# Mutating a minibinder against a PTS ascorbate transporter subunit

The target was subunit IIB of the PTS ascorbate transporter from Aerococcus christensenii.

Target sequence: MLKIVAACGNGMGSSLMVKLKIESVCQEMGIDAHIDHMSIGDAKNVYRNYDIIICSQALLHNFSQLENIKVIGLRNLLSTEEIKEKFIENDIK

Starting binder sequence: SLEEGQRKLGALRDSLARRDYRRAFEDLGDALNAMEEGEMSAEAIAEVNRLIRRYPPALVRQARAN

Predicted starting complex, target first:
């Protein structure tokens, strides 16, 4: 089971929607994943518990020094097609 | 720009007011992009979050639709 965290710079309500969209995409693609959502700062503190960080492409630099984790940046956090594309590009199964 | 963020907030408010939830979800994605790129004031961000909390069942349904 993959562990994924949606890391957002702004607001708890928006990160929930991102989490829900990622869950929907994983279900469609047949990916067995657990999705959490939290702030950028919290994600940096607990990233060792996760396989993947997803955030806005604008905030990717926050995670540039982390090891042993995939960091995926999205231009549109709620885009089904972009999330699928990034999962394929990063060999997420 | 903050002007871009205000326009995206306006679009989101309008689609939610019309109960056009498919469009509202797209507008929400645009607003979130503006937030993360720094194109929204703190006040605009708070308003987006308030709107999400106001309409959770309809937006949850759109989040789960592919």
């Amino acid at each position: 089971m993959l562990k994924i965290v949606a890391a957002c710079g702004n607001g708890m309500g928006s990160s929930l929607m991102v989490k829900l969209k990622i869950e929907s995409v994983c279900q469609e693609m047949g990916i067995d994943a657990h999705i959490d959502h939290m702030s950028i700062g919290d994600a940096k503190n607990v990233y060792r518990n996760y396989d993947i960080i997803i955030c806005s492409q604008a905030l990717l630099h926050n995670f540039s020094q982390l090891e042993n984790i995939k960091v995926i940046g999205l231009r549109n956090l709620l885009s089904t097609e972009e999330i699928k594309e990034k999962f394929i590009e990063n060999d997420i199964k | 720009s903050l002007e871009e963020g205000q326009r995206k907030l306006g679009a989101l408010r309008d689609s939610l007011a019309r109960r056009d939830y498919r469009r509202a979800f797209e507008d929400l994605g645009d607003a979130l992009n503006a937030m993360e790129e720094g194109e929204m004031s703190a006040e605009a961000i708070a308003e987006v979050n308030r709107l999400i909390r106001r309409y959770p069942p309809a937006l949850v349904r759109q989040a789960r639709a592919n």

All structures and effects described here were predicted by a model, not measured, and real binding may differ.

## Helices 2 and 3 and the C-terminal tail

The first mutant of the binder was G29L+A63L+A65L. In the starting design, which served as the template, G29 in helix 2 grazed target N76 and L78. A63 in helix 3 rested on target L20, and both it and A65 in the tail made backbone hydrogen bonds to target K21. The mutant scored far below the template and could not be placed reliably on the target. Leucine may have crowded a site suited to a small residue, but no single mutation could be blamed.

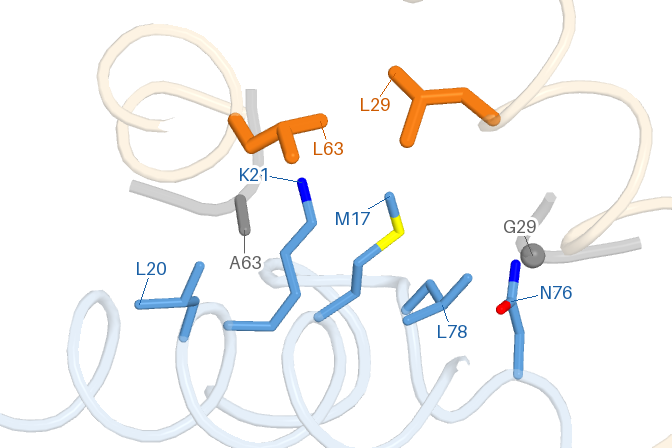
A63L and G29L near target M17, L20, K21, N76 and L78, with old side chains gray, new ones orange and target residues blue. Dashes in these pictures mark polar contacts in a single prediction; only those that persist from model to model count as bonds in the text.

N49D placed a negative charge in helix 3, where the asparagine had lightly touched target G11, G13 and S14. The mutation was predicted to be tolerated, without clear gain, and the template was kept. D49 formed a hydrogen bond to the backbone of target G13, which made no evident difference in this setting.

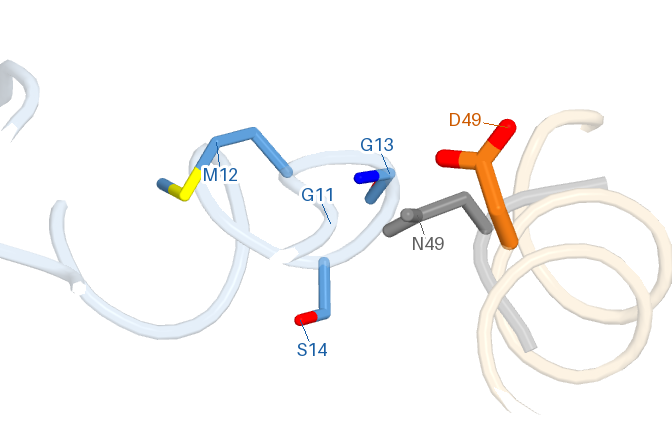
N49D beside target G11, M12, G13 and S14.

G29L+E36H+A63T revisited the small residues near target L78 and L20 and also replaced E36. This helix 2 glutamate hydrogen-bonded to target G9 and N10 and lay against target S56, L59 and L77. The mutant came out far behind in the prediction, with no dependable binding arrangement. Losing the glutamate's bonds was one plausible cause, although G29L had also been in the first mutant.

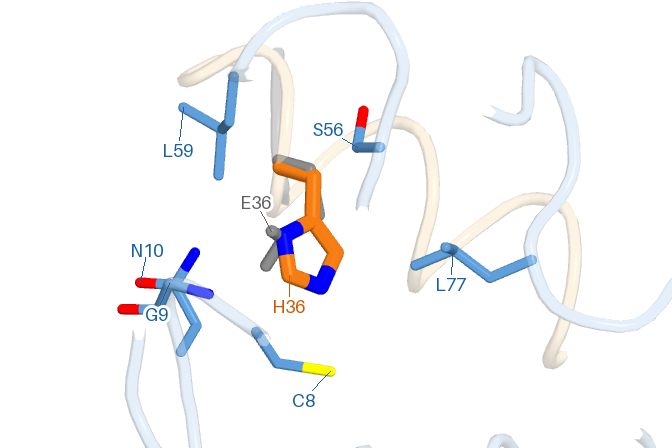
E36H, overlaid on the template's pose, among target G9, N10, S56, L59 and L77.

L28N+M35N+E36Y lay entirely in helix 2. L28 had packed against target M17 and L78, while M35 and E36 both engaged target N10. This was expected to be a much weaker binder, and its position on the target was uncertain. The mutations probably disturbed a hydrophobic patch and a set of hydrogen bonds at once.

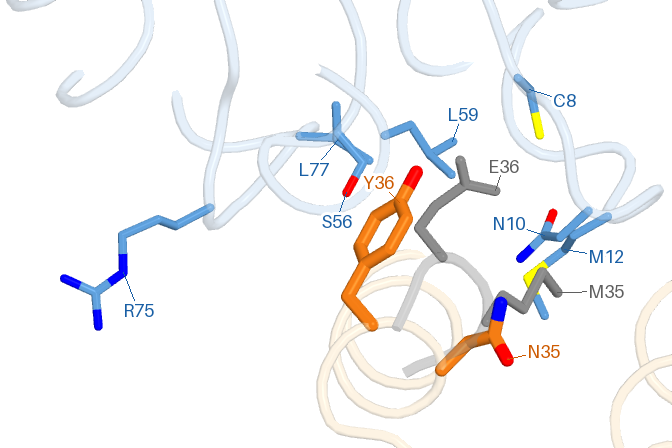
E36Y and M35N near target N10, M12, S56, L59 and L77.

F25W+A63W introduced tryptophan on either side of target K21. F25 in helix 2 had leaned on that lysine and target L78, and A63 on target L20. The pair was predicted to be severely damaging. No trustworthy complex emerged, possibly because one or both indole rings were too large for the available space.

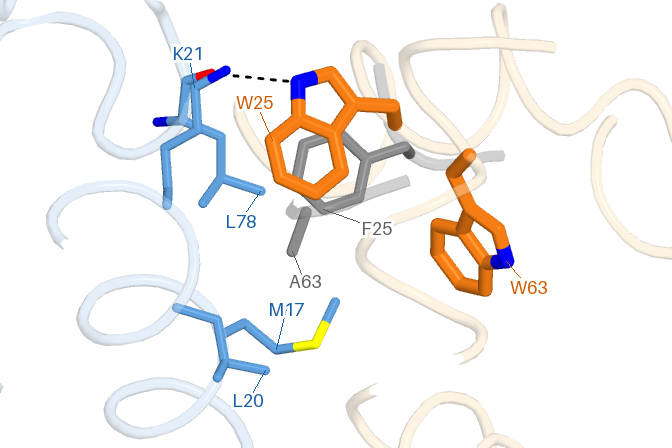
F25W and A63W with target M17, L20, K21 and L78.

L28F+M35Q+A65N altered the residues facing target M17 and L78, target N10 and target K21, respectively. It scored far below the template. With the binding geometry unresolved, the cause remained open, though a rigid aromatic ring might have fitted poorly in the leucine's place.

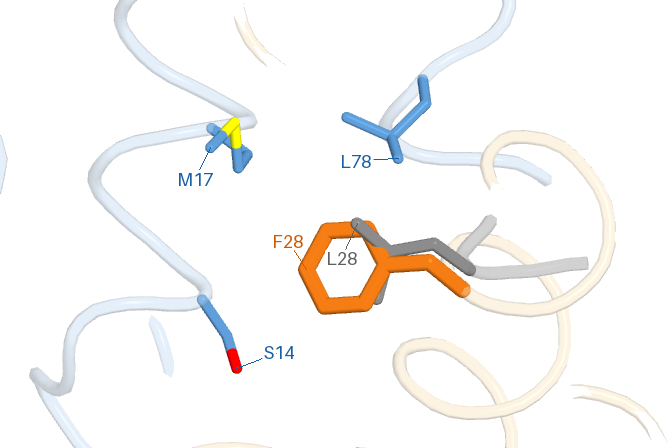
L28F beside target S14, M17 and L78.

E4I+A65L+N66Q combined a helix 1 position that had no steady target contact with the last two residues of the tail. A65 made a backbone hydrogen bond to target K21, while N66 bonded to target S24 and E28 and rested against target T80. The mutant was predicted to bind more weakly. L65 only grazed target K21 and Q66 held no lasting contact, although binder N33 gained a bond to the backbone of target L77. A loosened tail was the likely cost.

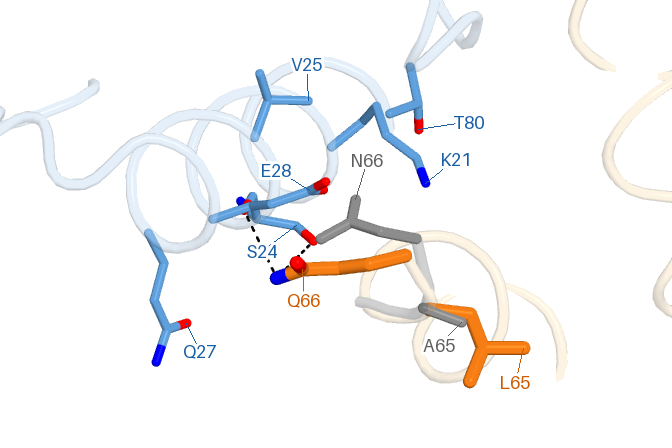
N66Q and A65L near target K21, S24, E28 and T80.

## In and around the helix 2 face

In R7A+E37W+N49D, none of the original residues was closely engaged. R7 in helix 1 had no stable contact, E37 in helix 2 brushed target A58, and N49 brushed target G11, G13 and S14. The mutant came out ahead in the prediction and became the template. W37 packed against target Q57 and A58, binder Q62 gained a backbone hydrogen bond to target K21, and D49 only grazed target G13. Since N49D alone had been neutral, the broad tryptophan ring was a plausible contributor, but its effect was not isolated.

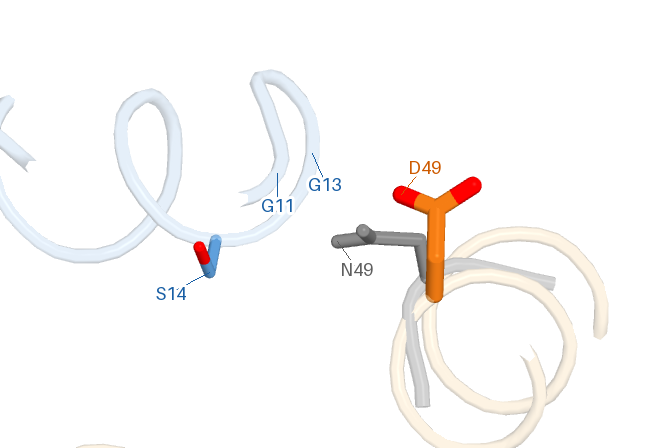
N49D with target G11, G13 and S14.

L32I exchanged a helix 2 leucine, seated against target S14 and L78, for its isomer. The result was expected to be a stronger binder and was carried forward. I32 kept the same partners, while binder D49 now packed against target G11. Moving the side-chain branch closer to the backbone may have subtly improved how the binder sat.

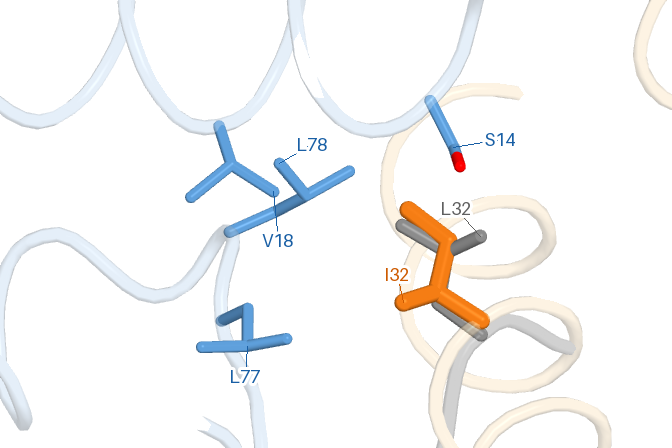
L32I among target S14, V18, L77 and L78.

L28F+N33D changed the leucine lying against target M17 and L78, together with a helix 2 asparagine that just reached target R75. The prediction put it far behind the template and gave no reliable placement. Both mutants containing L28F had now fared badly, suggesting a poor fit for phenylalanine, although it was never tested alone.

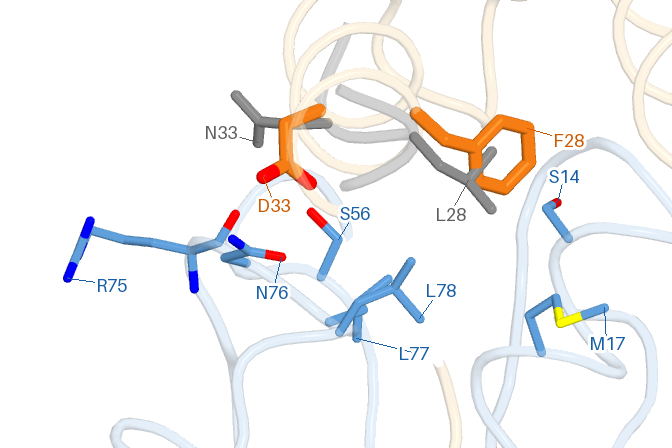
L28F and N33D, overlaid on the template's pose, near target S14, M17, R75 and L78.

F25A+L59I+A63P involved three packing residues: F25 against target K21 and L78, binder L59 in helix 3 against target M17, and A63 against target L20. It was predicted to bind far more weakly, and no convincing complex was obtained. Alanine removed a large nonpolar surface, and proline tends to disrupt helices, so either could have contributed.

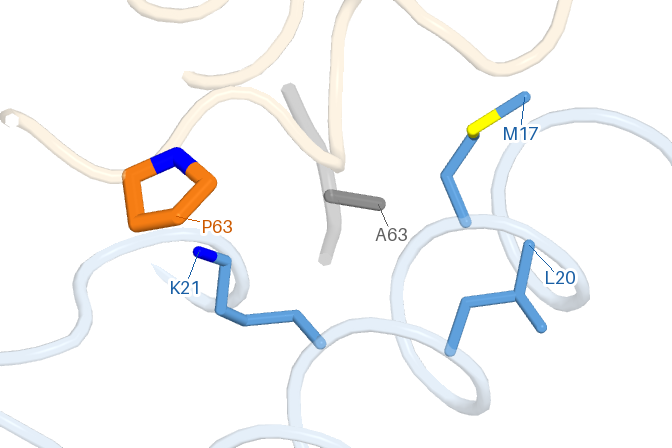
A63P, overlaid on the template's pose, beside target M17, L20 and K21.

M35Q+P56L replaced a methionine that lay against target N10 and a helix 3 proline with no persistent contact. It scored above the template and took its place. Q35 retained the backbone hydrogen bond to target N10 and added a bond to target S14. L56 lightly touched target M17, and binder I52 lost its packing against target S14. The amide may have suited this polar site, or removing proline may have steadied the helix. Evidently M35Q could be accommodated, despite its presence in the earlier L28F+M35Q+A65N.

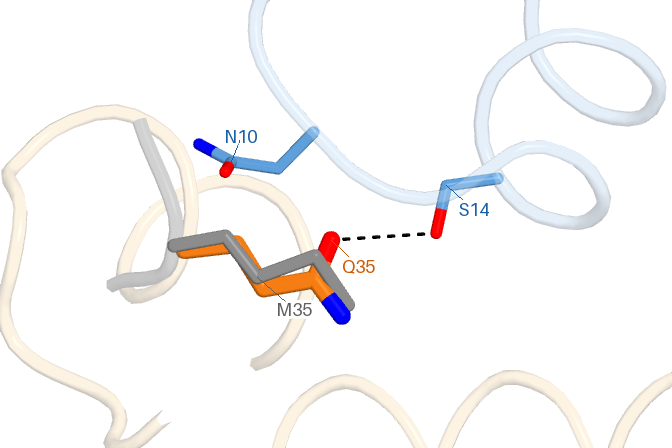
M35Q next to target N10 and S14.

## Helix 3 and its neighbors

Of the positions mutated in E4V+Y55H+V60T, only V60 in helix 3 had a steady partner, target L20. The combination was predicted to be advantageous and became the template. T60, similar in shape to valine, still rested on that leucine, while V4 and H55 remained unengaged. The contacts did not explain the gain.

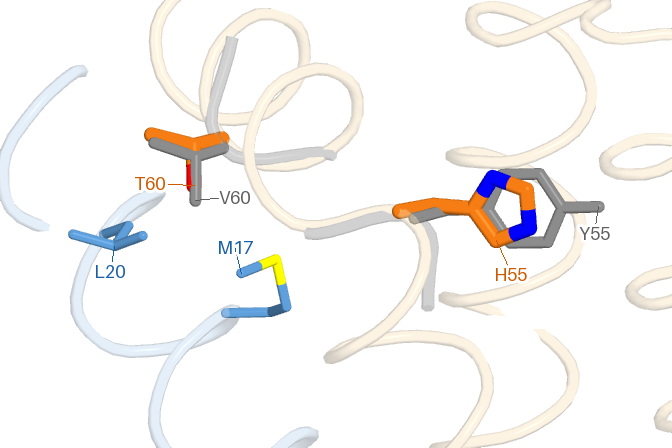
V60T and Y55H with target M17 and L20.

L28A+I52R+R64E changed L28, which met target M17 and L78; I52, which met target G13 and M17; and R64, which made a backbone hydrogen bond to target S24. A much weaker binder was expected, and its orientation could not be established. Shrinking one hydrophobic residue and putting a charge on another probably undermined the packing around target M17.

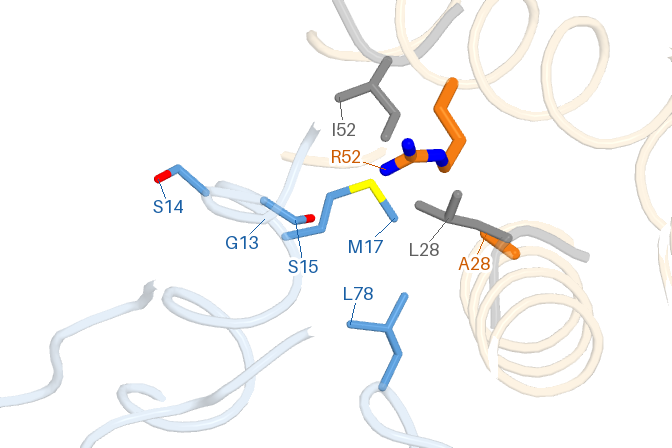
I52R and L28A near target G13, S14, M17 and L78.

Q62E converted an amide to an acid at a helix 3 position that now only skimmed target K21. It scored level with the template and was not adopted. E62 touched the lysine just as lightly, and the opposite charges formed no salt bridge.

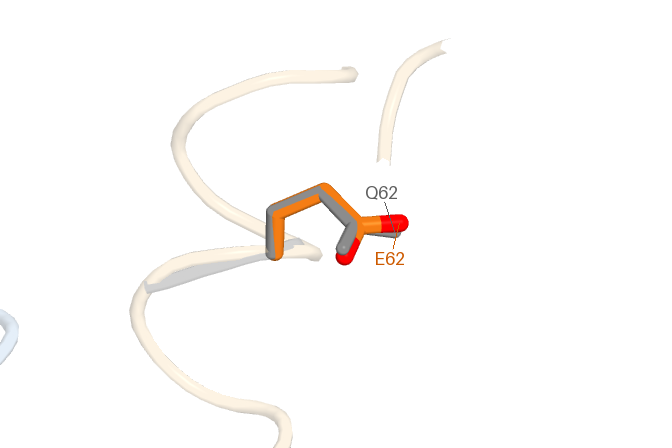
Q62E, with no target residue near enough to be drawn.

I32N+A63V made the residue against target S14 and L78 polar and enlarged the one against target L20. The mutant came out behind in the prediction. N32 merely grazed target S14 and L77, whereas V63 packed against target L20 and K21 and kept its backbone bond. Elsewhere, hydrogen bonds were lost from binder Q35 to target S14, from E36 to the backbone of target N10, and from R64 to target S24. Poorer packing at position 32 or extra bulk at 63 may have shifted the binder.

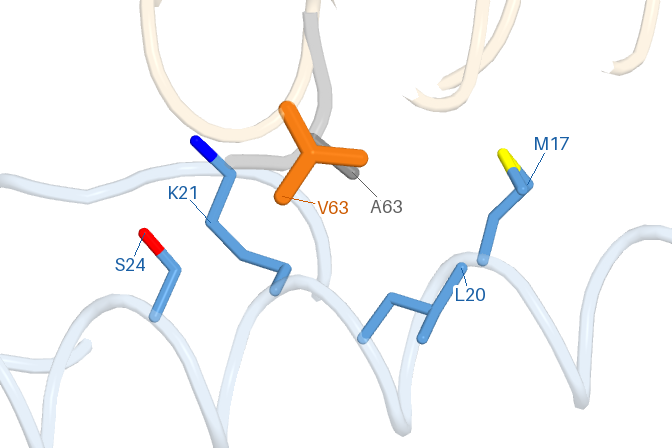
A63V among target M17, L20, K21 and S24.

## The target's glycine-rich segment

D49N restored the original asparagine where the template's aspartate hydrogen-bonded to the backbone of target G13. The reversal was predicted to be damaging. N49 made only glancing contact with target G11 through S14. These residues lay at the start of a helix, where exposed backbone NH groups often favor a carboxylate. Because N49D had been neutral in the starting design, its benefit apparently depended on the mutations acquired since.

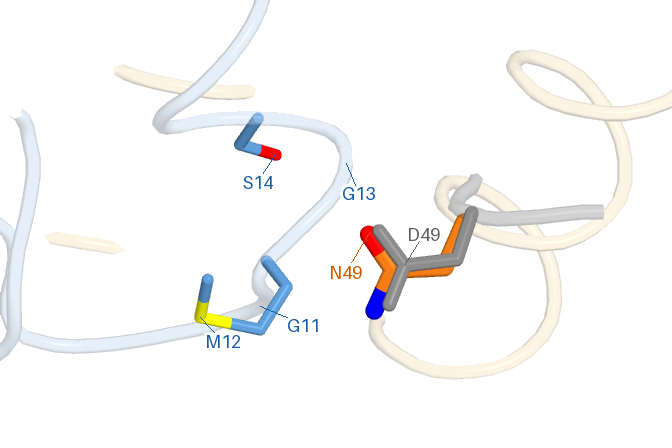
D49N beside target G11, M12, G13 and S14.

N33E+E36I+D49E redistributed the binder's acidic groups. N33 had grazed target R75, E36 had bonded to the backbone of target G9 and N10, and D49 to that of target G13. The mutant scored below the template. Yet E33 formed a salt bridge with target R75, I36 packed against target S56 and L59, and E49 hydrogen-bonded to target G13 and S14. These gains may have been outweighed by losing E36's hydrogen bonds, along with the contacts of binder Q35, I45 and I52 with target S14, N10 and M17, respectively.

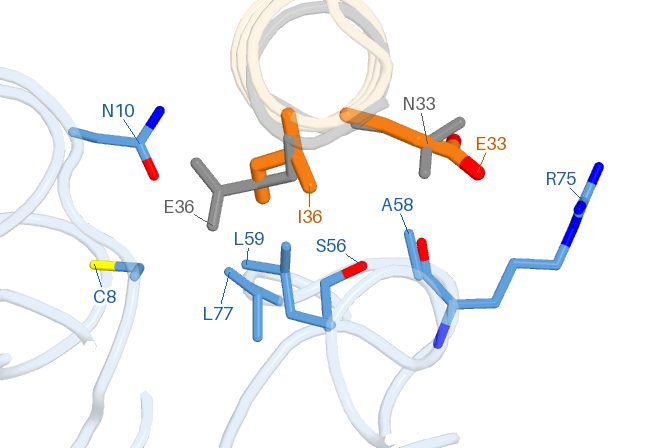
E36I and N33E near target N10, S56, L59, R75 and L77.

## The whole interface

The best design was the template carrying E4V+R7A+L32I+M35Q+E37W+N49D+Y55H+P56L+V60T. It came out far ahead of the starting design in the prediction, with a confidently modelled interface.

Final binder sequence: SLEVGQAKLGALRDSLARRDYRRAFEDLGDAINAQEWGEMSAEAIAEVDRLIRRHLPALTRQARAN

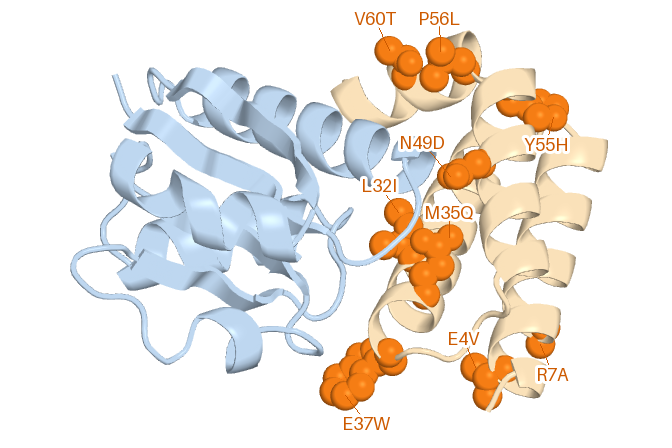
The final complex, with the target pale blue, the binder pale orange and side chains that differ from the start as orange spheres.

The predictions favored a hydrophobic center, with binder F25, L28 and I32 against target L78, and L28 and I52 against target M17. Isoleucine was preferred to leucine at position 32. Nearby, compact residues, T60 and A63, covered target L20.

Along target G9 to S14, the predictions favored hydrogen-bonding side chains: glutamate at binder position 36 and, in the later template, aspartate at 49, both directed at the target's backbone. Binder Q35 on target S14 and W37 on target A58 also belonged to the best design, although each arrived with other mutations. At the far end, binder residues 63 to 65 made backbone hydrogen bonds to target K21 and S24, while the short, polar N66 bonded to target K21, S24, E28 and T80.

The changes to avoid, all inferred from combined mutations, were resizing binder F25 or L28, placing polar residues at 28, 32 or 52, enlarging G29, and replacing E36, A63 or N66. Added contacts did not by themselves ensure tighter predicted binding, particularly when existing packing or hydrogen bonds were lost.